Interviewer: What is the target, and where does the binder sit?

Designer: It is Sm D2, a small nuclear ribonucleoprotein of Schizosaccharomyces pombe. The binder, a nanobody, sits mainly on its strands, near the C-terminus. Every structure and outcome here is a computed prediction rather than a measurement.

Interviewer: The target sequence is: MADLVDKPRSELSEIELARLEEYEFSAGPLSVLQQAVKNHDQVLINCRNNKKLLARVKAFDRHSNMVLENVKEMWTEKKRTASGKKGKAINKDRFISKMFLRGDGVVLVVRIPSA

The starting nanobody, numbered sequentially along its chain, is: QVQLVESGGGLVQPGGSLRLSCAASGFSFSSPSIKNIGWFRQAPGQGLEAVAAILPLLDFTYYADSVKGRFTISRDNSKNTLYLQMNSLRAEDTAVYYCAASTSGYTLSPSAFKYWGQGTLVTVSS

The predicted pose of the binder on its target:
């Protein structure tokens, strides 16, 4: 089941799509988003553009479109050395007070409950 | 059969350091079925709090705001062991620390973690 979450939907069979939708409704991103909004929890979102967002969900819909608040957007950049070898990855982040996230850009959502 | 065993807890003064270890047996931390691994803590009268976690599917390491810059989670897959290096310890870090592993990748809620250690007590006091 978890391996289906990482594949593009265009690569999934009709049976795999049905299983993915059942999973998403009961235990997947939609259930996670409902709980995050209800409890004001943070979520960690992996996006298709290789950026990660740590944020609170203000609102969402059934296509995982989201209004996010207090967003820490995180990504890595790799520099090449003068010799052309890959250098070390550098972690970057920025703060976004509020943003809209399209659901088609969402790969995975992890809820981080408050203590 | 499946077991997580924490060690390294104890009494330490504020500003001190401790390194917690968690040895797994009966399963591998690197198994594809293990989605998230991490450390939780519970202070007296408080609920369980996620302190630090490795989330391989997101290629991400999570830290609670209260411990960022002071704690470092790591693992050694060859020894099947998870570590928590705790530096610059404060009185509010006093808690029982638990190692845990989940088969669900969608939350760091304690209820989603299937495997738990027995806990190791960390006391930070002068």

Each trial is compared with the parent, the best design so far. What does Y62L do?

Designer: Predicted affinity falls. Tyr62 in CDR2 rests against the target's Ile112, and with leucine the nanobody has no reliable placement. The smaller side chain may cover Ile112 less well.

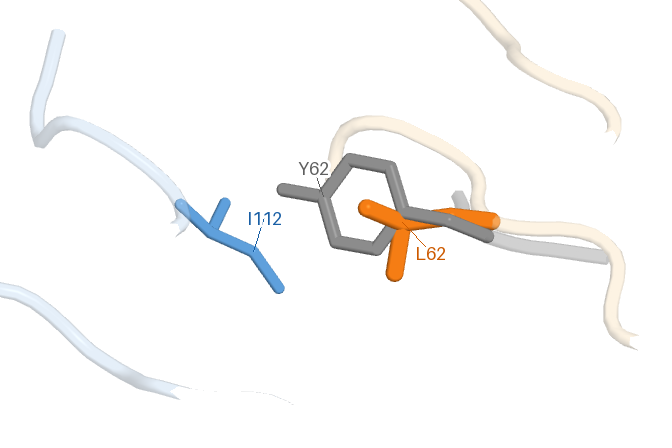
Y62L is shown with the old side chain gray, the new one orange and target Ile112 blue. Here and below, any dashes link polar atoms that lie close in one sampled model; the text follows the consensus of the predictions, so the two can differ.

Interviewer: What about F60D, T107V and L108V together?

Designer: The modelled interaction gets much weaker. In the parent, CDR2's Phe60 lies against target Leu44, Lys52 and Met74. In CDR3, Thr107 and the binder's Leu108 hydrogen-bond to the backbone of target Arg111, and that leucine also touches target Ile112. The variant's pose is uncertain. Aspartate probably suits the greasy patch poorly, and valine lacks threonine's hydroxyl, but the effects cannot be separated.

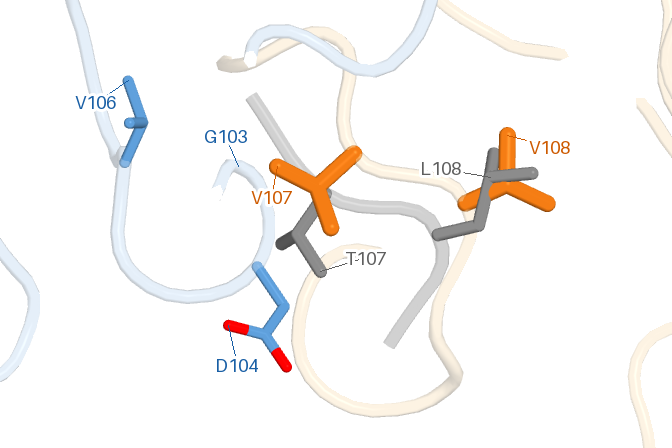
T107V and L108V appear with target Gly103, Asp104 and Val106, the parent overlaid on the new pose.

Interviewer: And L58H, Y106E and T107W?

Designer: That is a far poorer predicted binder. The parent's Leu58, in CDR2, nestles among target Leu44, Asn46, Leu108 and Val110, and its Tyr106, in CDR3, also meets target Leu108. The mutations put polar groups at these largely nonpolar contacts and bulk in place of Thr107. No dependable pose emerges to show which matters most.

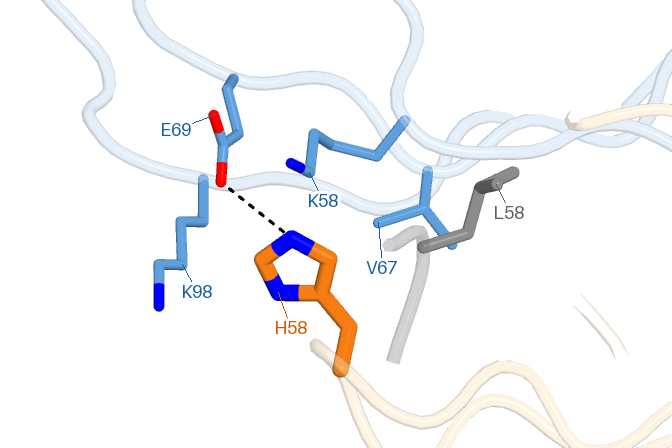
L58H appears with target Lys58, Val67, Glu69 and Lys98, the parent overlaid on the new pose.

Interviewer: How do L55T, L58S and Y62L fare?

Designer: They are predicted to destabilize the complex greatly. The binder's Leu55 normally touches target Val110, so all three mutations shrink CDR2 side chains that cover hydrophobic surface. Lost packing is a plausible cause, though the new arrangement is unresolved.

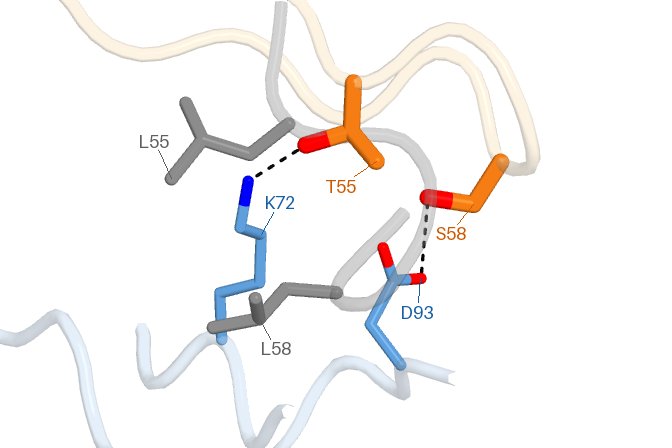
L58S and L55T appear with target Lys72 and Asp93, the parent overlaid on the new pose.

Interviewer: What does T107I do alone?

Designer: Predicted affinity falls sharply. The binder's Thr107 leans on target Arg111 and hydrogen-bonds to its backbone, whereas isoleucine has no polar side-chain group, and this variant finds no convincing pose. I infer that the position needs a polar interaction.

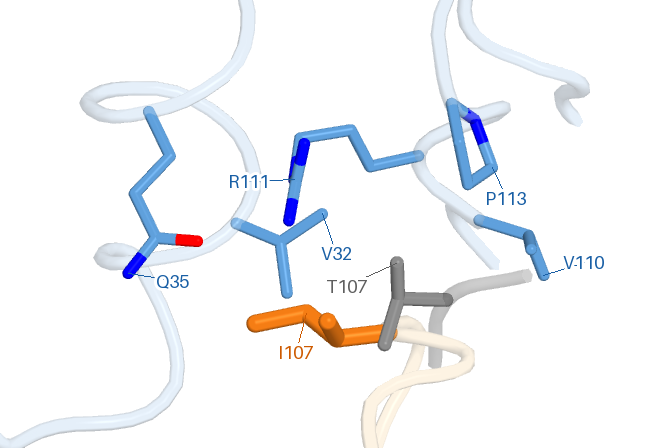
T107I is shown with target Val32, Gln35, Val110, Arg111 and Pro113.

Interviewer: What happens with L55I, L58W and S109Y?

Designer: The result is a much poorer predicted binder, with no trustworthy placement. The parent's Ser109, in CDR3, sits against target Pro113. Large rings there and at binder position 58 may crowd the interface, while isoleucine could alter the fit against target Val110. None is tested alone.

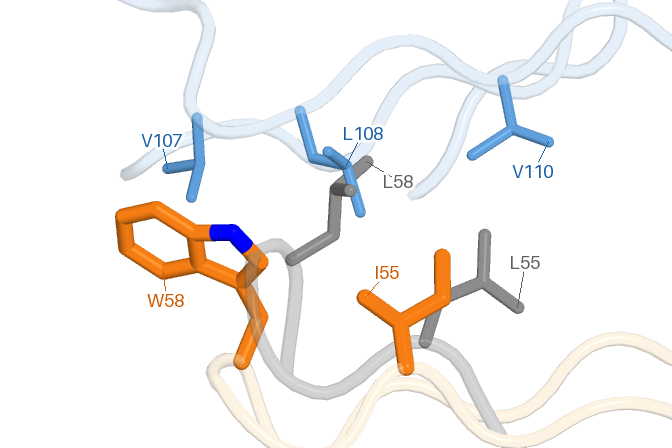
L58W and L55I appear with target Val107, Leu108 and Val110, the parent overlaid on the new pose.

Interviewer: And K35W, in CDR1?

Designer: It makes the modelled interaction far weaker. The binder's Lys35 has no consistent contact with the target, and the tryptophan variant cannot be placed reliably, so the contacts do not explain this.

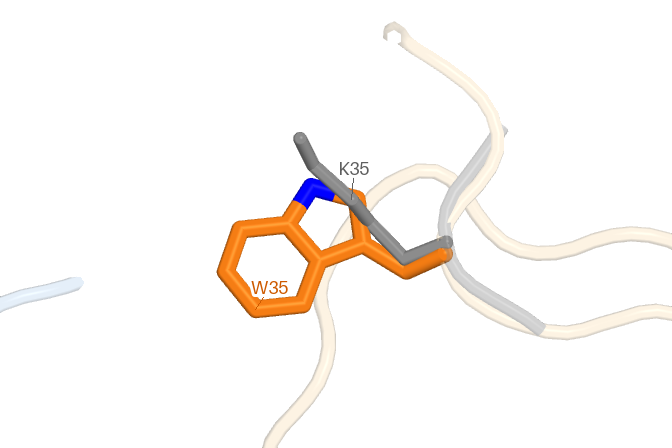
K35W appears with the parent overlaid on the new pose and no target residue close enough to draw.

Interviewer: What about L58M, G105P and S109A?

Designer: Predicted affinity rises greatly, and this becomes the parent. Met58 keeps leucine's packing partners and adds target Ile45, though a backbone hydrogen bond to target Lys52 goes. In CDR3, Gly105 only grazes target Val109 and Val110, whereas Pro105 settles against target Leu108. Ala109 still meets target Pro113, and binder Thr107 stops leaning on Arg111. Flexible methionine may fit better and proline may stiffen the loop, but the credit belongs to the set.

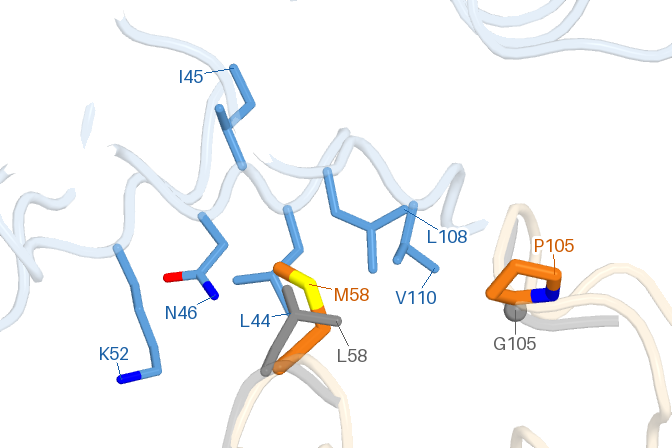
L58M and G105P are shown with target Leu44, Ile45, Asn46, Lys52, Leu108 and Val110.

Interviewer: How does M58E compare with that parent?

Designer: It is predicted to destabilize the complex severely. Glutamate gains a hydrogen bond to target Asn46 but loses Ile45. Elsewhere, binder Leu57 leaves target Leu108, and binder Tyr106 picks up target Ala27. The new bond probably cannot repay the cost of putting a charge among hydrophobic residues.

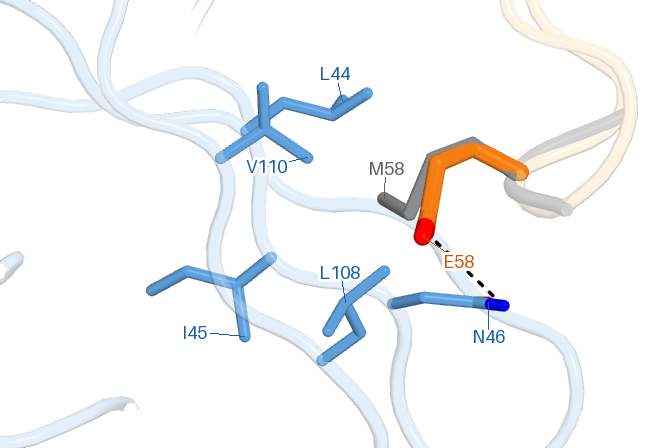
M58E is shown with target Leu44, Ile45, Asn46, Leu108 and Val110.

Interviewer: And S104N, in CDR3?

Designer: It gives a slightly better predicted binder and is carried forward. Neither serine nor asparagine holds a steady contact with the target, so the interface offers no clear reason.

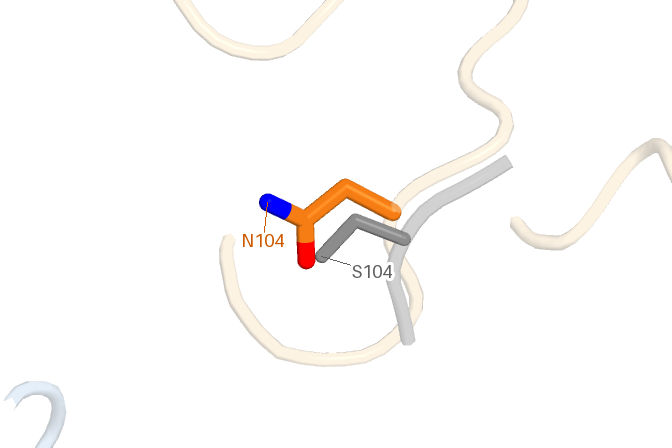
S104N is shown with no target residue close enough to draw.

Interviewer: What does F60L do?

Designer: Predicted affinity is about the same, so the parent keeps Phe60. Leucine retains target Leu44 and Lys52 but loses Met74. Meanwhile, binder Leu57 gains a backbone hydrogen bond to target Asn46, and binder Tyr62 and Tyr106 reach target Leu44 and Pro29, respectively. These additions may offset the missing ring.

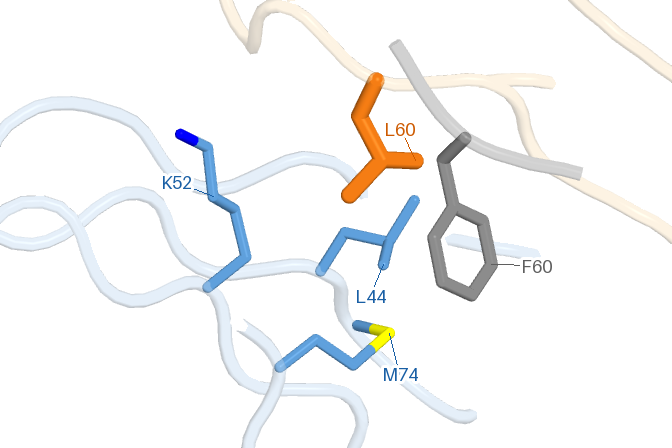
F60L is shown with target Leu44, Lys52 and Met74.

Interviewer: How about L57K, M58F and Y106G?

Designer: The modelled interaction weakens greatly. Lys57 still touches target Leu108, and Phe58 trades target Ile45 for Val109. Gly106 keeps the backbone bond to target Arg111 but gives up tyrosine's packing against target Val32 and Leu108. Binder Glu49 and Leu55 also lose target Ala115 and Val110, respectively. Binder Asn104 and Pro105 now reach target Phe25, and Asn104 bonds to the backbone of target Glu21, apparently without compensating. Losing the tyrosine ring may matter, but it is not isolated.

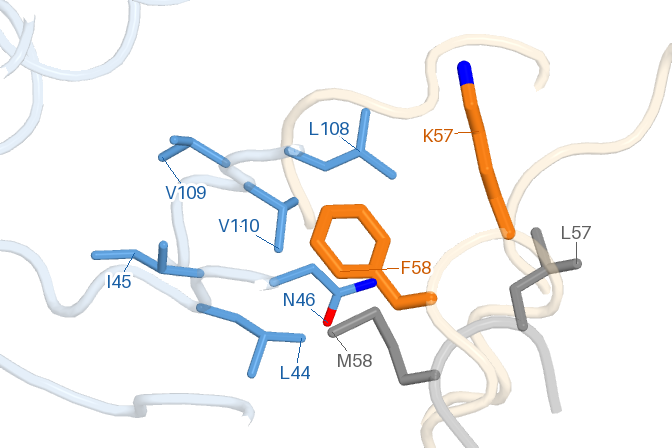
M58F and L57K are shown with target Leu44, Ile45, Asn46, Leu108, Val109 and Val110.

Interviewer: And F60Y?

Designer: The modelled interaction is essentially unchanged, and the parent stays. Tyrosine covers target Leu44 and Met74 but not Lys52. Binder Leu57 gains the backbone bond to target Asn46, while framework Glu49 loses target Ala115. The position seems to accept various sizeable side chains that cover Leu44.

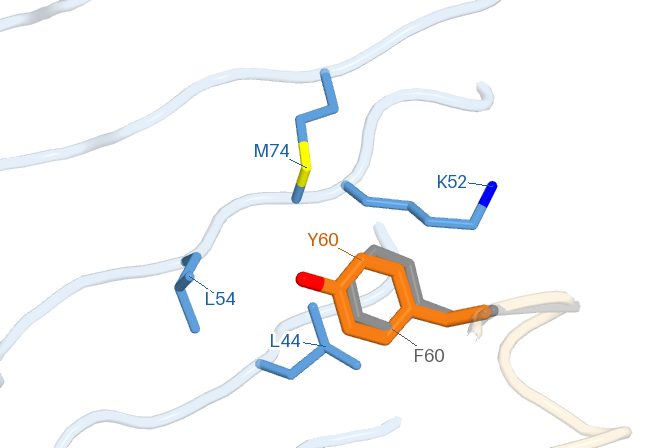
F60Y is shown with target Leu44, Lys52, Leu54 and Met74.

Interviewer: What happens with M58I?

Designer: It yields a poorer predicted binder. Isoleucine gains packing and a backbone hydrogen bond with target Lys52, but loses target Ile45 and Val110. Hydrophobicity alone seems insufficient, as a shorter, branched side chain may not spread across this patch as methionine does.

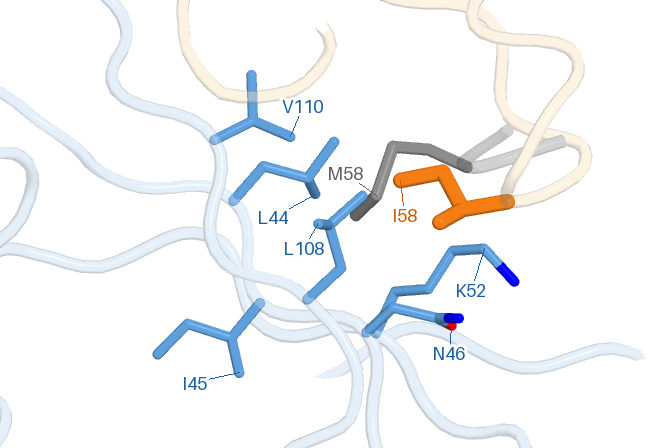
M58I is shown with target Leu44, Ile45, Asn46, Lys52, Leu108 and Val110.

Interviewer: What about T107D?

Designer: It is predicted to stabilize the complex slightly, and it joins the parent. Threonine's hydrogen bond to the backbone of target Arg111 gives way to packing and a salt bridge with that arginine. The binder's Leu108 also gains target Val110. A negative charge facing a positive one plausibly supplies the polar interaction that isoleucine cannot.

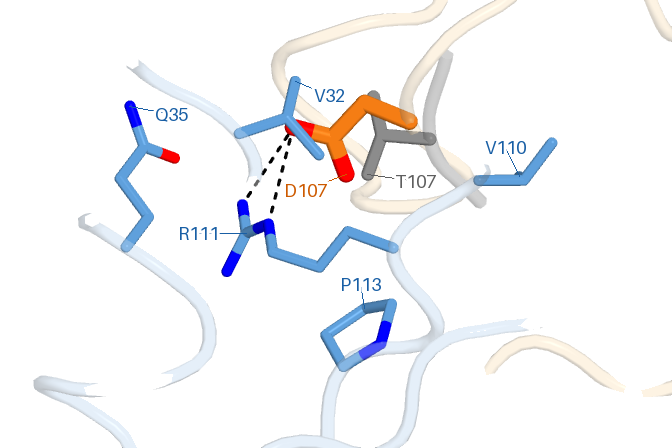
T107D is shown with target Val32, Gln35, Val110, Arg111 and Pro113.

Interviewer: And M58I, D107T and K114D together?

Designer: Predicted affinity falls. Ile58 again exchanges target Ile45 and Val110 for Lys52. Thr107 restores the backbone bond at the expense of the salt bridge, and binder Leu108 loses target Val110. Position 114, in CDR3, has no lasting target contact either way. The first two mutations are each unfavorable in single comparisons, while the effect of K114D is unknown.

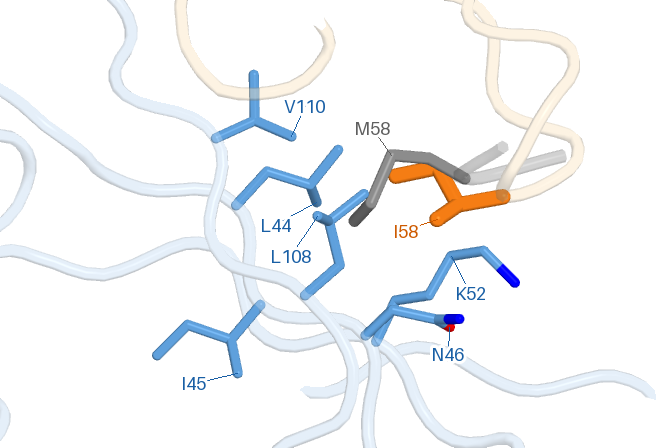
M58I is shown among target Leu44, Ile45, Asn46, Lys52, Leu108 and Val110.

Interviewer: Which design ranks highest overall?

Designer: The one carrying L58M, S104N, G105P, T107D and S109A. It is a far better predicted binder than the start, though confidence in its modelled interface is moderate.

Its sequence is: QVQLVESGGGLVQPGGSLRLSCAASGFSFSSPSIKNIGWFRQAPGQGLEAVAAILPLMDFTYYADSVKGRFTISRDNSKNTLYLQMNSLRAEDTAVYYCAASTNPYDLAPSAFKYWGQGTLVTVSS

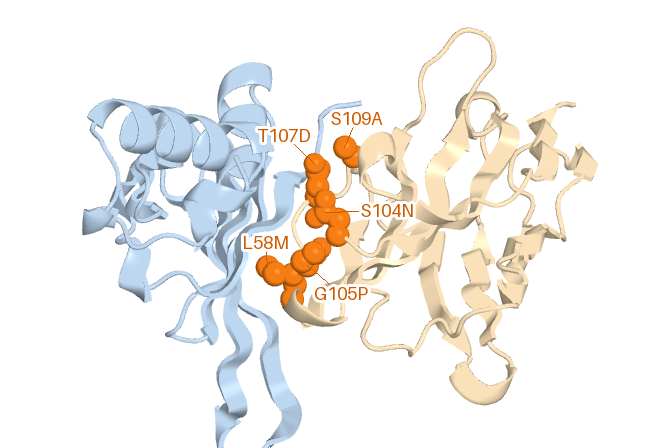
The whole final complex is shown with the target pale blue, the binder pale orange and side chains that differ from the start as orange spheres.

Interviewer: What does this target want from a binder?

Designer: The predictions favor a hydrophobic CDR2 face. Methionine does best at binder position 58, spanning target Leu44, Ile45, Asn46, Leu108 and Val110, with the binder's Leu55 and Leu57 alongside. Position 60 accepts phenylalanine, leucine or tyrosine, while position 62 prefers tyrosine to leucine against target Ile112.

In CDR3, they favor backbone pairing of binder Tyr106 and Leu108 with target Arg111, and a small polar residue between them, aspartate slightly ahead of threonine. The binder's Pro105 and Ala109 are supported only together with Met58. They argue against glutamate or isoleucine at binder position 58, isoleucine at 107 and tryptophan at 35, and against combinations that strip or crowd the hydrophobic contacts.